Minibinder design against a CobW C-terminal domain-containing protein

The binder covers a face and an edge of a beta sheet in the CobW C-terminal domain-containing protein of Paenibacillus selenitireducens. This surface mixes leucine, isoleucine, valine and tyrosine side chains with positively charged arginines and lysines, and takes in part of a nearby helix. The complexes described here are computer models, and every outcome is predicted from them rather than measured.

Target sequence: MSHRTVRLSSNPVLERNPVRSEPSVIPSHTRLRTLCLPCPSNGSITRVQVEHFIMQWSNQLIRAKGDIKFAAHQETQLMQFAGKRIYWEKTRADTDDSYIVLIGLDMDIDLIKQSWARLLPSP

Starting binder, 69 residues: DIRERLDKYDFNPSPTKDGVTVPLTPPDEKGIRVYLEIGKNSDDSRVLVYDKNGNLIKEYKSLQEYLEQ

The predicted pose of the binder on its target:
């Protein structure tokens, strides 16, 4: 019965719980989340880069919306994501601040922020 | 239904020092206003309800909590 001497490992409830490698983590994250991403006008971000970013995360997104100022022409366009599609509209909005609002389920906030930061100007 | 609620709200954000505030509803007949506040560096948001005089009368800890009422 050597297993009993190590039954700290096999004691039913207290022995590291064979499931504890997983159940210590809540398995469901079906929570609605929101996030605001800054979009500085001094960057060289392009419409294609924004589209690739949004589509990279589209499985976690319900909606996204933002007025994005493109530095090349000082042009602001409204980006919207809904129904797994991206829409662009010209806007007369003159905004000093650019940002994107994201709304989604179980969004990986840190990875989304990291992915977005790679599109911003390097220090 | 959350998507249905989101389809109705007008995107009219206003910057704040710490993020963005977004009106979720027009003022109702009593002047009640509801705002979503989203932090720039936070993974959370709150929904704030104000009366016609600008007094905060209710706060929800998340957009989901607001929608589940």
């Amino acid at each position: 019965m050597s297993h009993r001497t190590v039954r700290l490992s096999s004691n039913p409830v207290l022995e590291r719980n064979p499931v504890r490698s997983e159940p210590s983590v809540i398995p469901s994250h079906t929570r609605l989340r929101t996030l605001c991403l800054p979009c500085p006008s001094n960057g060289s971000i392009t419409r294609v880069q924004v589209e690739h970013f949004i589509m990279q995360w589209s499985n976690q997104l319900i909606r996204a919306k933002g007025d994005i100022k493109f530095a090349a022409h000082q042009e602001t366009q409204l980006m919207q994501f809904a129904g797994k599609r991206i829409y662009w509209e010209k806007t007369r909005a003159d905004t000093d601040d650019s940002y994107i609002v994201l709304i989604g389920l179980d969004m990986d906030i840190d990875l989304i922020k990291q992915s977005w930061a790679r599109l911003l100007p390097s220090p | 239904d959350i998507r249905e609620r989101l389809d109705k709200y007008d995107f009219n954000p206003s910057p704040t020092k710490d993020g963005v505030t977004v009106p979720l509803t027009p003022p109702d007949e009593k002047g009640i206003r509801v705002y979503l506040e989203i932090g720039k560096n936070s993974d959370d948001s709150r929904v704030l309800v104000y009366d016609k005089n600008g007094n905060l009368i209710k706060e929800y800890k998340s957009l989901q909590e607001y929608l589940e009422q």

At the start, the binder's first helix lies against target Leu32, Ile62 and Arg63, and its second against Leu32 and Thr34. Its strands cover target Thr34 to Cys36, Lys65, Tyr99 and Val101, and a loop reaches target Arg33. Each trial makes one or more swaps in the template, meaning the best design so far, and is compared with it. Swapped residues always belong to the binder.

Trial 1. p.Ile38Val + p.Gln64Glu. Ile38, in the third strand, rests on target Thr34, Leu35, Cys36 and Val101. Gln64, in the second helix, lies against target Leu32 and hydrogen bonds to its backbone. The variant scores below the template and is dropped. It has no reliably modelled position on the target, so neither the smaller hydrophobic side chain nor the new charge can be singled out.

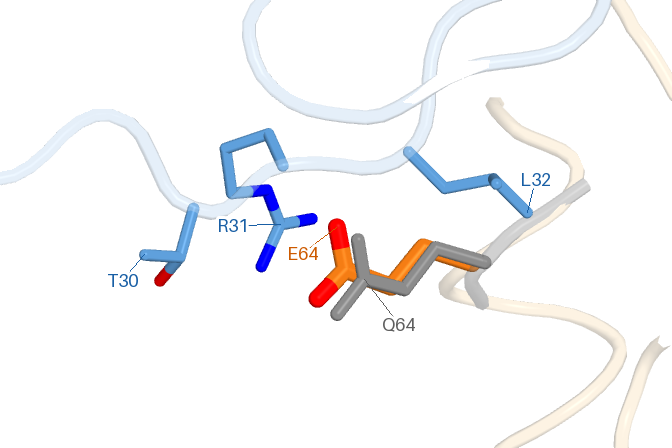
The p.Gln64Glu swap overlaid on the template's pose, with the old side chain gray, the new one orange, and target Thr30, Arg31 and Leu32 blue. The close-ups each come from a single predicted structure, whose polar contacts are dashed; the description keeps to bonds found in a majority of the models.

Trial 2. p.Asp44Lys reverses the charge of a loop residue that has no lasting contact with the target. The swap is predicted to strengthen binding and enters the template. Lys44 makes no stable contact either, but binder Asn41 and Ser42 gain backbone hydrogen bonds with the backbone of target Cys36, and Asn41 meets target Pro38. The effect is probably indirect, through a loop shape that pairs with the target's strand.

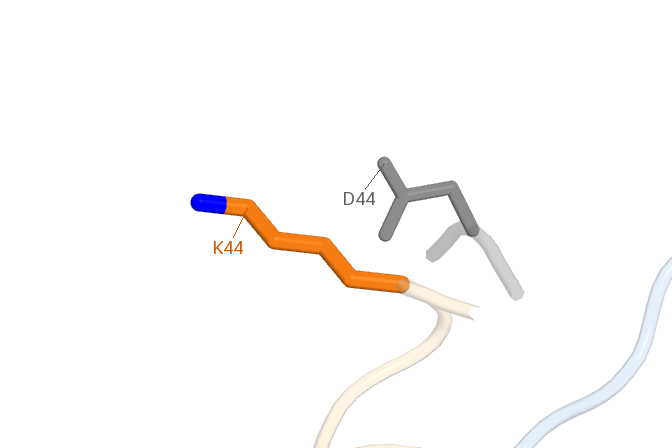
The p.Asp44Lys swap, with no target residue near enough to draw.

Trial 3. p.Asp7His + p.Asp10Gln + p.Gln64Glu. Asp7, in the first helix, now only grazes target Ile62 and Arg63; Asp10, in the first strand, has no regular partner; Gln64 holds target Leu32. The result scores about level with the template, which stays. His7 lies on target Arg63 and Ala82, while Glu64 keeps the Leu32 contacts and adds a salt bridge to target Arg31. These additions bring no net gain, though the tolerance of Glu64 here casts suspicion on Val38 in trial 1.

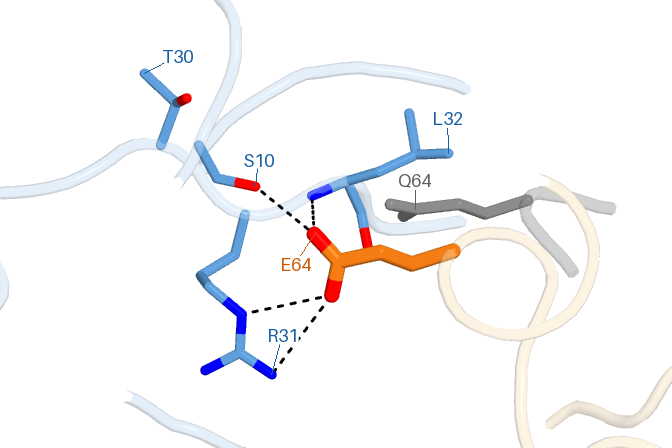
The p.Gln64Glu swap beside target Ser10, Thr30, Arg31 and Leu32.

Trial 4. p.Tyr9Phe + p.Pro23Glu. Loop residue Tyr9 brushes target Arg63, and Pro23, in the second strand, makes no sustained contact. The pair scores above the template and is carried forward. The Phe9 backbone hydrogen bonds to target Arg63 and binder Pro15 reaches target Asp97, although binder Ser45 loses its bond to target Thr34. Glu23 stays out of the interface, but replacing proline restores a backbone NH and may suit the strand. Either swap could be responsible.

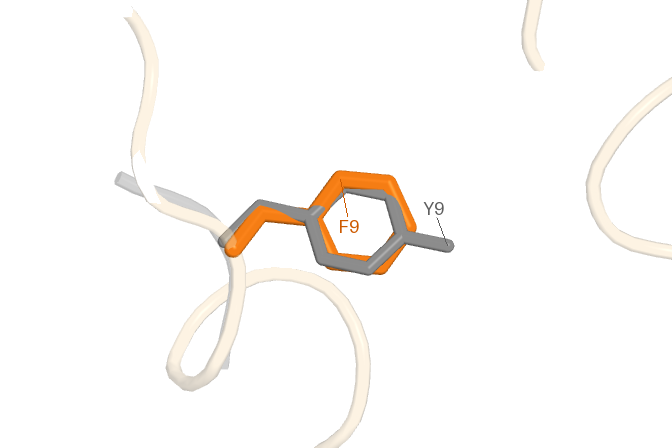
The p.Tyr9Phe swap, with no target residue in drawing range.

Trial 5. p.Asp18Gly + p.Pro26Lys changes two loop residues, neither in steady touch with the target. Predicted binding is essentially unchanged, and the template is kept. The new residues also find no partner. Binder Phe11 gains packing on target Ala64, Lys65 and Val101 while binder Phe9 loses its bond to target Arg63, changes that may offset each other.

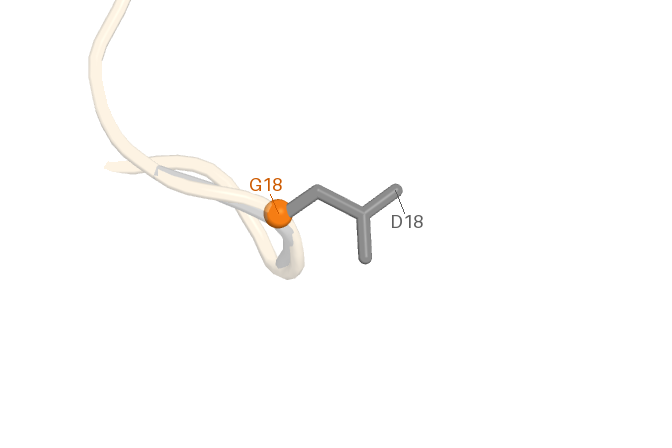
The p.Asp18Gly swap, with no target residue close enough to show.

Trial 6. p.Asn41Asp + p.Asp43Asn. Loop residue Asn41 pairs with the backbone of target Cys36, touches Pro38 and has a backbone hydrogen bond to Lys113. Asp43 forms a salt bridge with target Arg33 and leans on Ile109. Together the swaps are predicted to weaken binding, and they are discarded. Only glancing contacts survive at both positions, and binder Pro13 loses its hold on target Tyr99. Moving the negative charge along the loop probably costs both the ion pair and the strand pairing.

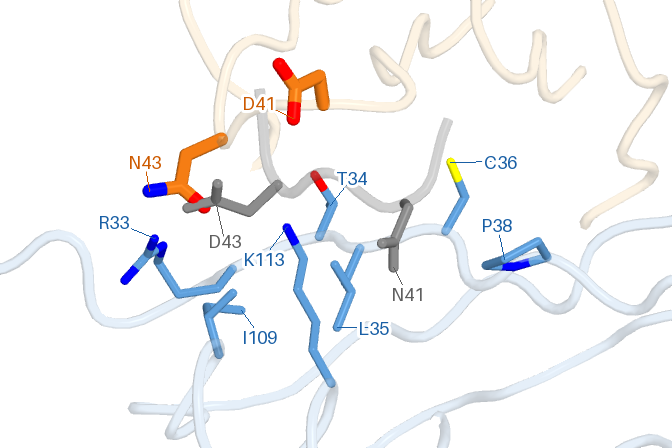
The p.Asn41Asp + p.Asp43Asn swaps among target Arg33, Cys36, Pro38, Ile109 and Lys113.

Trial 7. p.Pro13Lys + p.Gln64Leu. Pro13, in the first strand, sits against target Lys65 and Tyr99, with a backbone hydrogen bond to the latter. Gln64 bonds to the backbone of target Leu32. This variant scores far below the template. Lys13 instead meets target Gly66 and forms a salt bridge with Asp67, while Leu64 still touches Leu32 but cannot supply the side-chain hydrogen bond. The new ion pair apparently fails to repay what the two positions give up.

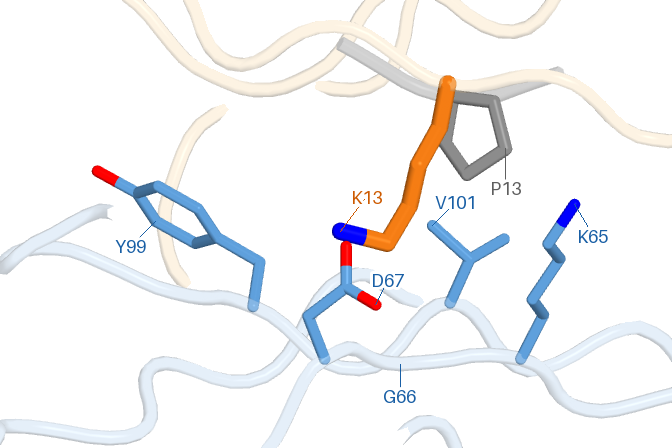
The p.Pro13Lys swap, with the old binder overlaid on the new pose, near target Lys65, Gly66, Asp67 and Tyr99.

Trial 8. p.Ile2Thr + p.Asp43Asn. Ile2, in the first helix, contacts target Leu32, and Asp43 engages target Arg33 and Ile109. The combination scores below the template and is not kept. Both new residues retain the packing, but neutral Asn43 loses the salt bridge. That is a plausible cause, though the smaller, more polar Thr2 may contribute.

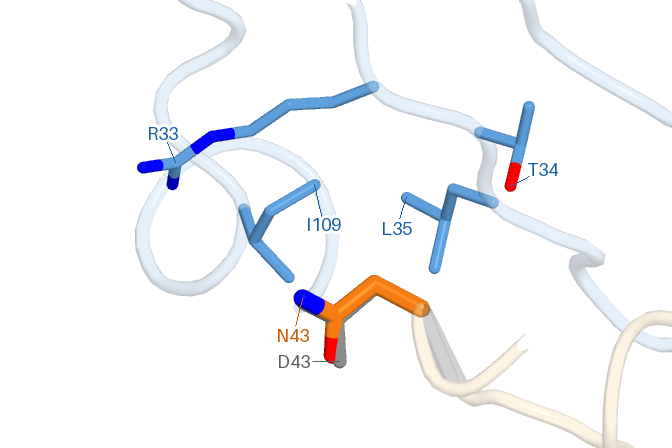
The p.Asp43Asn swap beside target Arg33, Thr34, Leu35 and Ile109.

Trial 9. p.Leu6Gln + p.Pro13Glu. Leu6, in the first helix, lies on target Leu32 and Ile62, with a backbone bond to Arg63, and Pro13 rests on target Lys65 and Tyr99. The swaps are predicted to weaken binding greatly and are dropped. No dependable bound arrangement emerges. Putting polar side chains at two nonpolar packing sites is a likely cause, but their shares cannot be separated.

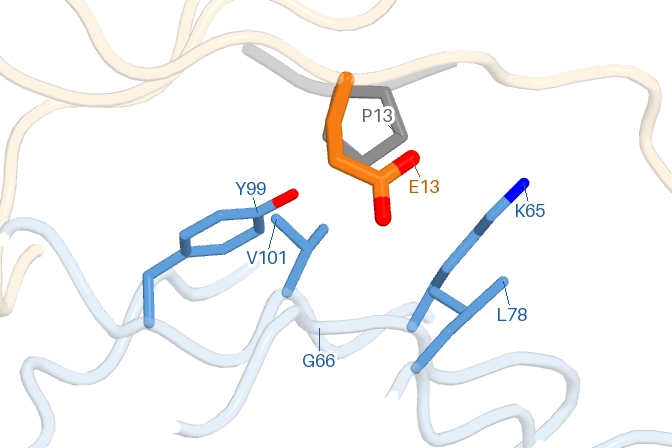
The p.Pro13Glu swap overlaid on the template's pose, near target Lys65, Leu78, Tyr99 and Val101.

Trial 10. p.Pro15Gly + p.Ile38Met. Pro15, in the first strand, covers target Asp97 and Tyr99, while Ile38 covers target Thr34 to Cys36. The variant scores below the template, which stands. Met38 keeps those contacts and reaches target Val101, but binder Val20 loses that same partner, and Gly15 only skims Tyr99. Losing the proline ring may loosen the strand, and the longer methionine may disturb neighbouring packing.

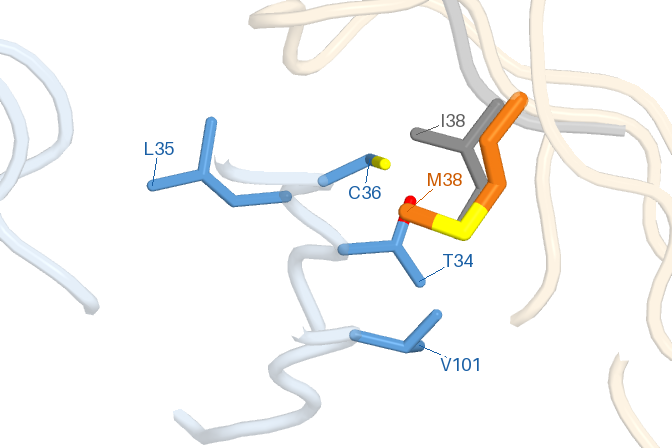
The p.Ile38Met swap against target Thr34, Leu35, Cys36 and Val101.

Trial 11. p.Thr21Ser + p.Pro26Lys + p.Lys30Asp. Thr21 is in the second strand and the others are in loops, none with a persistent target contact. These swaps are predicted to strengthen binding, and all three join the template. The new residues also stay out of the interface, so contacts do not explain the gain.

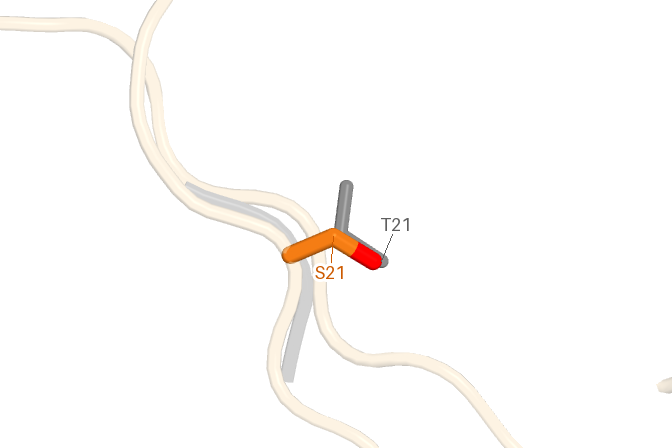
The p.Thr21Ser swap, with no target residue near enough to draw.

Trial 12. p.Asp43Asn, now alone, neutralizes the residue that meets target Arg33 and Ile109. It scores below the template and is set aside. Asn43 still touches Ile109 but has no salt bridge, and new contacts from binder Leu6 and Leu36 do not compensate. Because asparagine and aspartate are nearly the same size, the result points to the charge, which probably also mattered in trials 6 and 8.

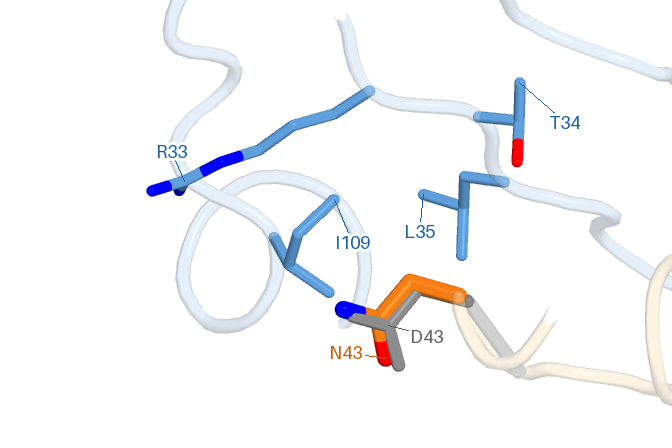
The p.Asp43Asn swap with target Arg33, Thr34, Leu35 and Ile109.

Trial 13. p.Lys40Ile + p.Asn41Gln + p.Leu63Ser. Loop residue Lys40 grazes target Cys36 and Pro38, and Asn41 engages both along with Lys113. Leu63, in the second helix, nestles against target Leu32, Thr34 and Ile103. Scoring far below the template, the variant is dropped. Its placement on the target is uncertain. Serine would leave a hydrophobic patch poorly covered, but the loop swaps may matter as much.

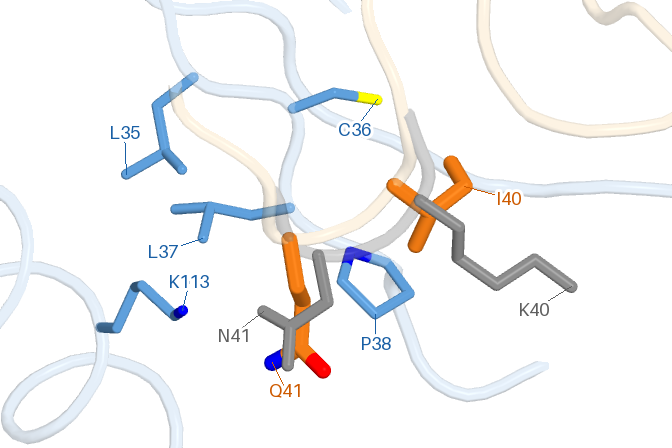
The p.Lys40Ile + p.Asn41Gln swaps with target Leu35 to Pro38 and Lys113.

Trial 14. p.Ile38Tyr puts an aromatic ring where isoleucine lies on target Thr34, Leu35 and Cys36. This single swap is predicted to weaken binding sharply and is not retained. Tyr38 keeps the packing and adds hydrogen bonds to Thr34 and the Leu35 backbone. However, binder Asn41 loses its pairing with target Cys36, and binder Pro15 and Val20 lose target Asp97 and Val101, respectively. The ring seems too bulky, gaining local bonds at the expense of the surrounding fit.

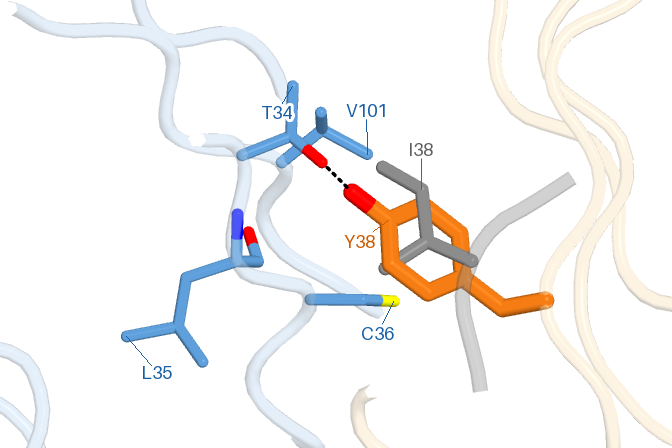
The p.Ile38Tyr swap against target Thr34, Leu35, Cys36 and Val101.

Trial 15. p.Phe9Trp + p.Ser42Leu + p.Gln64Tyr. In this template Phe9 lightly touches target Arg63, Ser42 pairs with the target Cys36 backbone, and Gln64 bonds to target Leu32. The variant scores far below the template and is discarded. The binder shifts: Leu42 loses the pairing, Tyr64 moves to target His29 and Thr30, and binder Ile38 leaves target Thr34 and Leu35. Trp9 gains a backbone bond to Arg63, but together the larger side chains appear incompatible with the earlier fit.

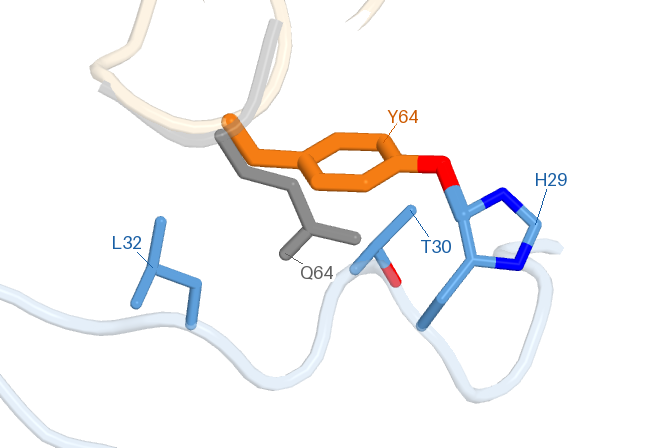
The p.Gln64Tyr swap, with the old binder overlaid on the new pose, near target His29, Thr30 and Leu32.

Trial 16. p.Phe9His + p.Asn41Pro. Phe9 skims target Arg63, while Asn41 bonds to target Cys36 and Lys113 and touches Pro38. The pair is predicted to weaken binding, so the template stays. His9 remains a marginal contact, and Pro41 keeps only the packing on Pro38. Proline lacks a backbone NH and restricts loop shape, making it the likelier cause.

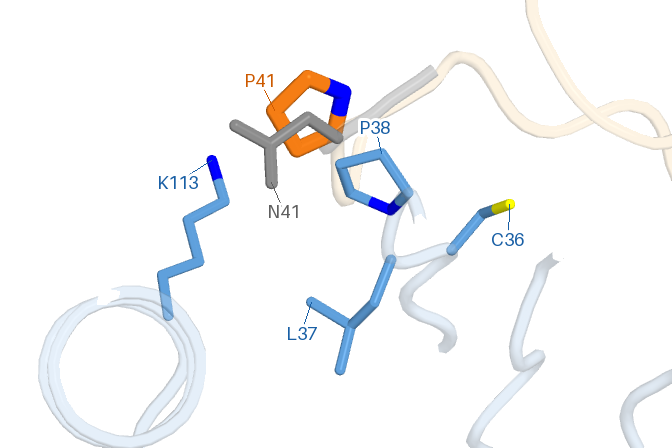
The p.Asn41Pro swap beside target Cys36, Leu37, Pro38 and Lys113.

Trial 17. p.Asp43Glu lengthens the acidic side chain that meets target Arg33 and Ile109. It scores below the template and is not adopted. Glu43 preserves both the salt bridge and the packing, so the contacts offer no clear explanation. Charge alone seems insufficient, and the shorter aspartate may form the ion pair with less strain.

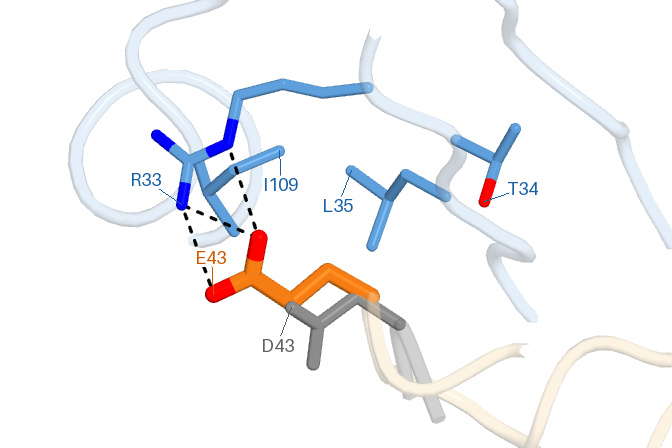
The p.Asp43Glu swap beside target Arg33, Thr34, Leu35 and Ile109.

Trial 18. p.Phe9Tyr + p.Ser42Asp. Phe9 brushes target Arg63, and Ser42 pairs with the backbone of target Cys36. The variant scores on a par with the template, which is retained. Tyr9 makes a backbone bond to Arg63, and Asp42 keeps the pairing, as a main-chain interaction allows. The return to tyrosine suggests, without proving it, that Phe9 was not essential to the gain in trial 4.

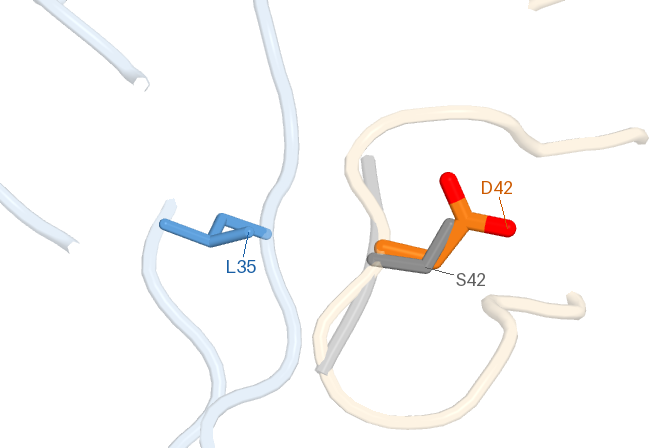
The p.Ser42Asp swap beside target Leu35.

The best design overall comes from trial 11 and carries p.Tyr9Phe + p.Thr21Ser + p.Pro23Glu + p.Pro26Lys + p.Lys30Asp + p.Asp44Lys. It scores far above the starting binder, and its interface is modelled with confidence.

Final binder: DIRERLDKFDFNPSPTKDGVSVELTKPDEDGIRVYLEIGKNSDKSRVLVYDKNGNLIKEYKSLQEYLEQ

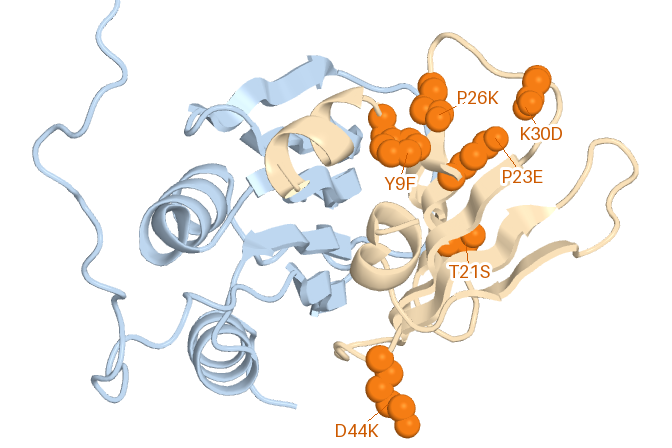
The final complex, with the target pale blue, the binder pale orange and side chains that differ from the start as orange spheres.

The predictions favor a binder that covers this sheet with closely fitting nonpolar side chains. Binder Ile2, Leu6 and Leu63 gather around target Leu32, and binder Phe11 lies on target Arg63 and Ile103. Binder Pro13, Pro15, Val20 and Val22 cover the region of target Tyr99 and Val101. Against target Thr34 to Cys36, isoleucine is the preferred residue at binder position 38. The favored polar contacts are a short acid at position 43 for target Arg33, a loop backbone at 41 and 42 that can pair with target Cys36, and glutamine or perhaps glutamate at 64 for the target Leu32 backbone.

The predictions disfavor a bulky ring at 38 and a neutral or longer side chain at 43. On the weaker evidence of combined swaps, they also disfavor charge at 13, glycine at 15, proline at 41, polar residues at 6 and 63, and large hydrophobic residues at 42 and 64. Every retained swap lies at the rim of the interface or outside it, so the models favor preserving the central contacts while adjusting the loops and strands that support them.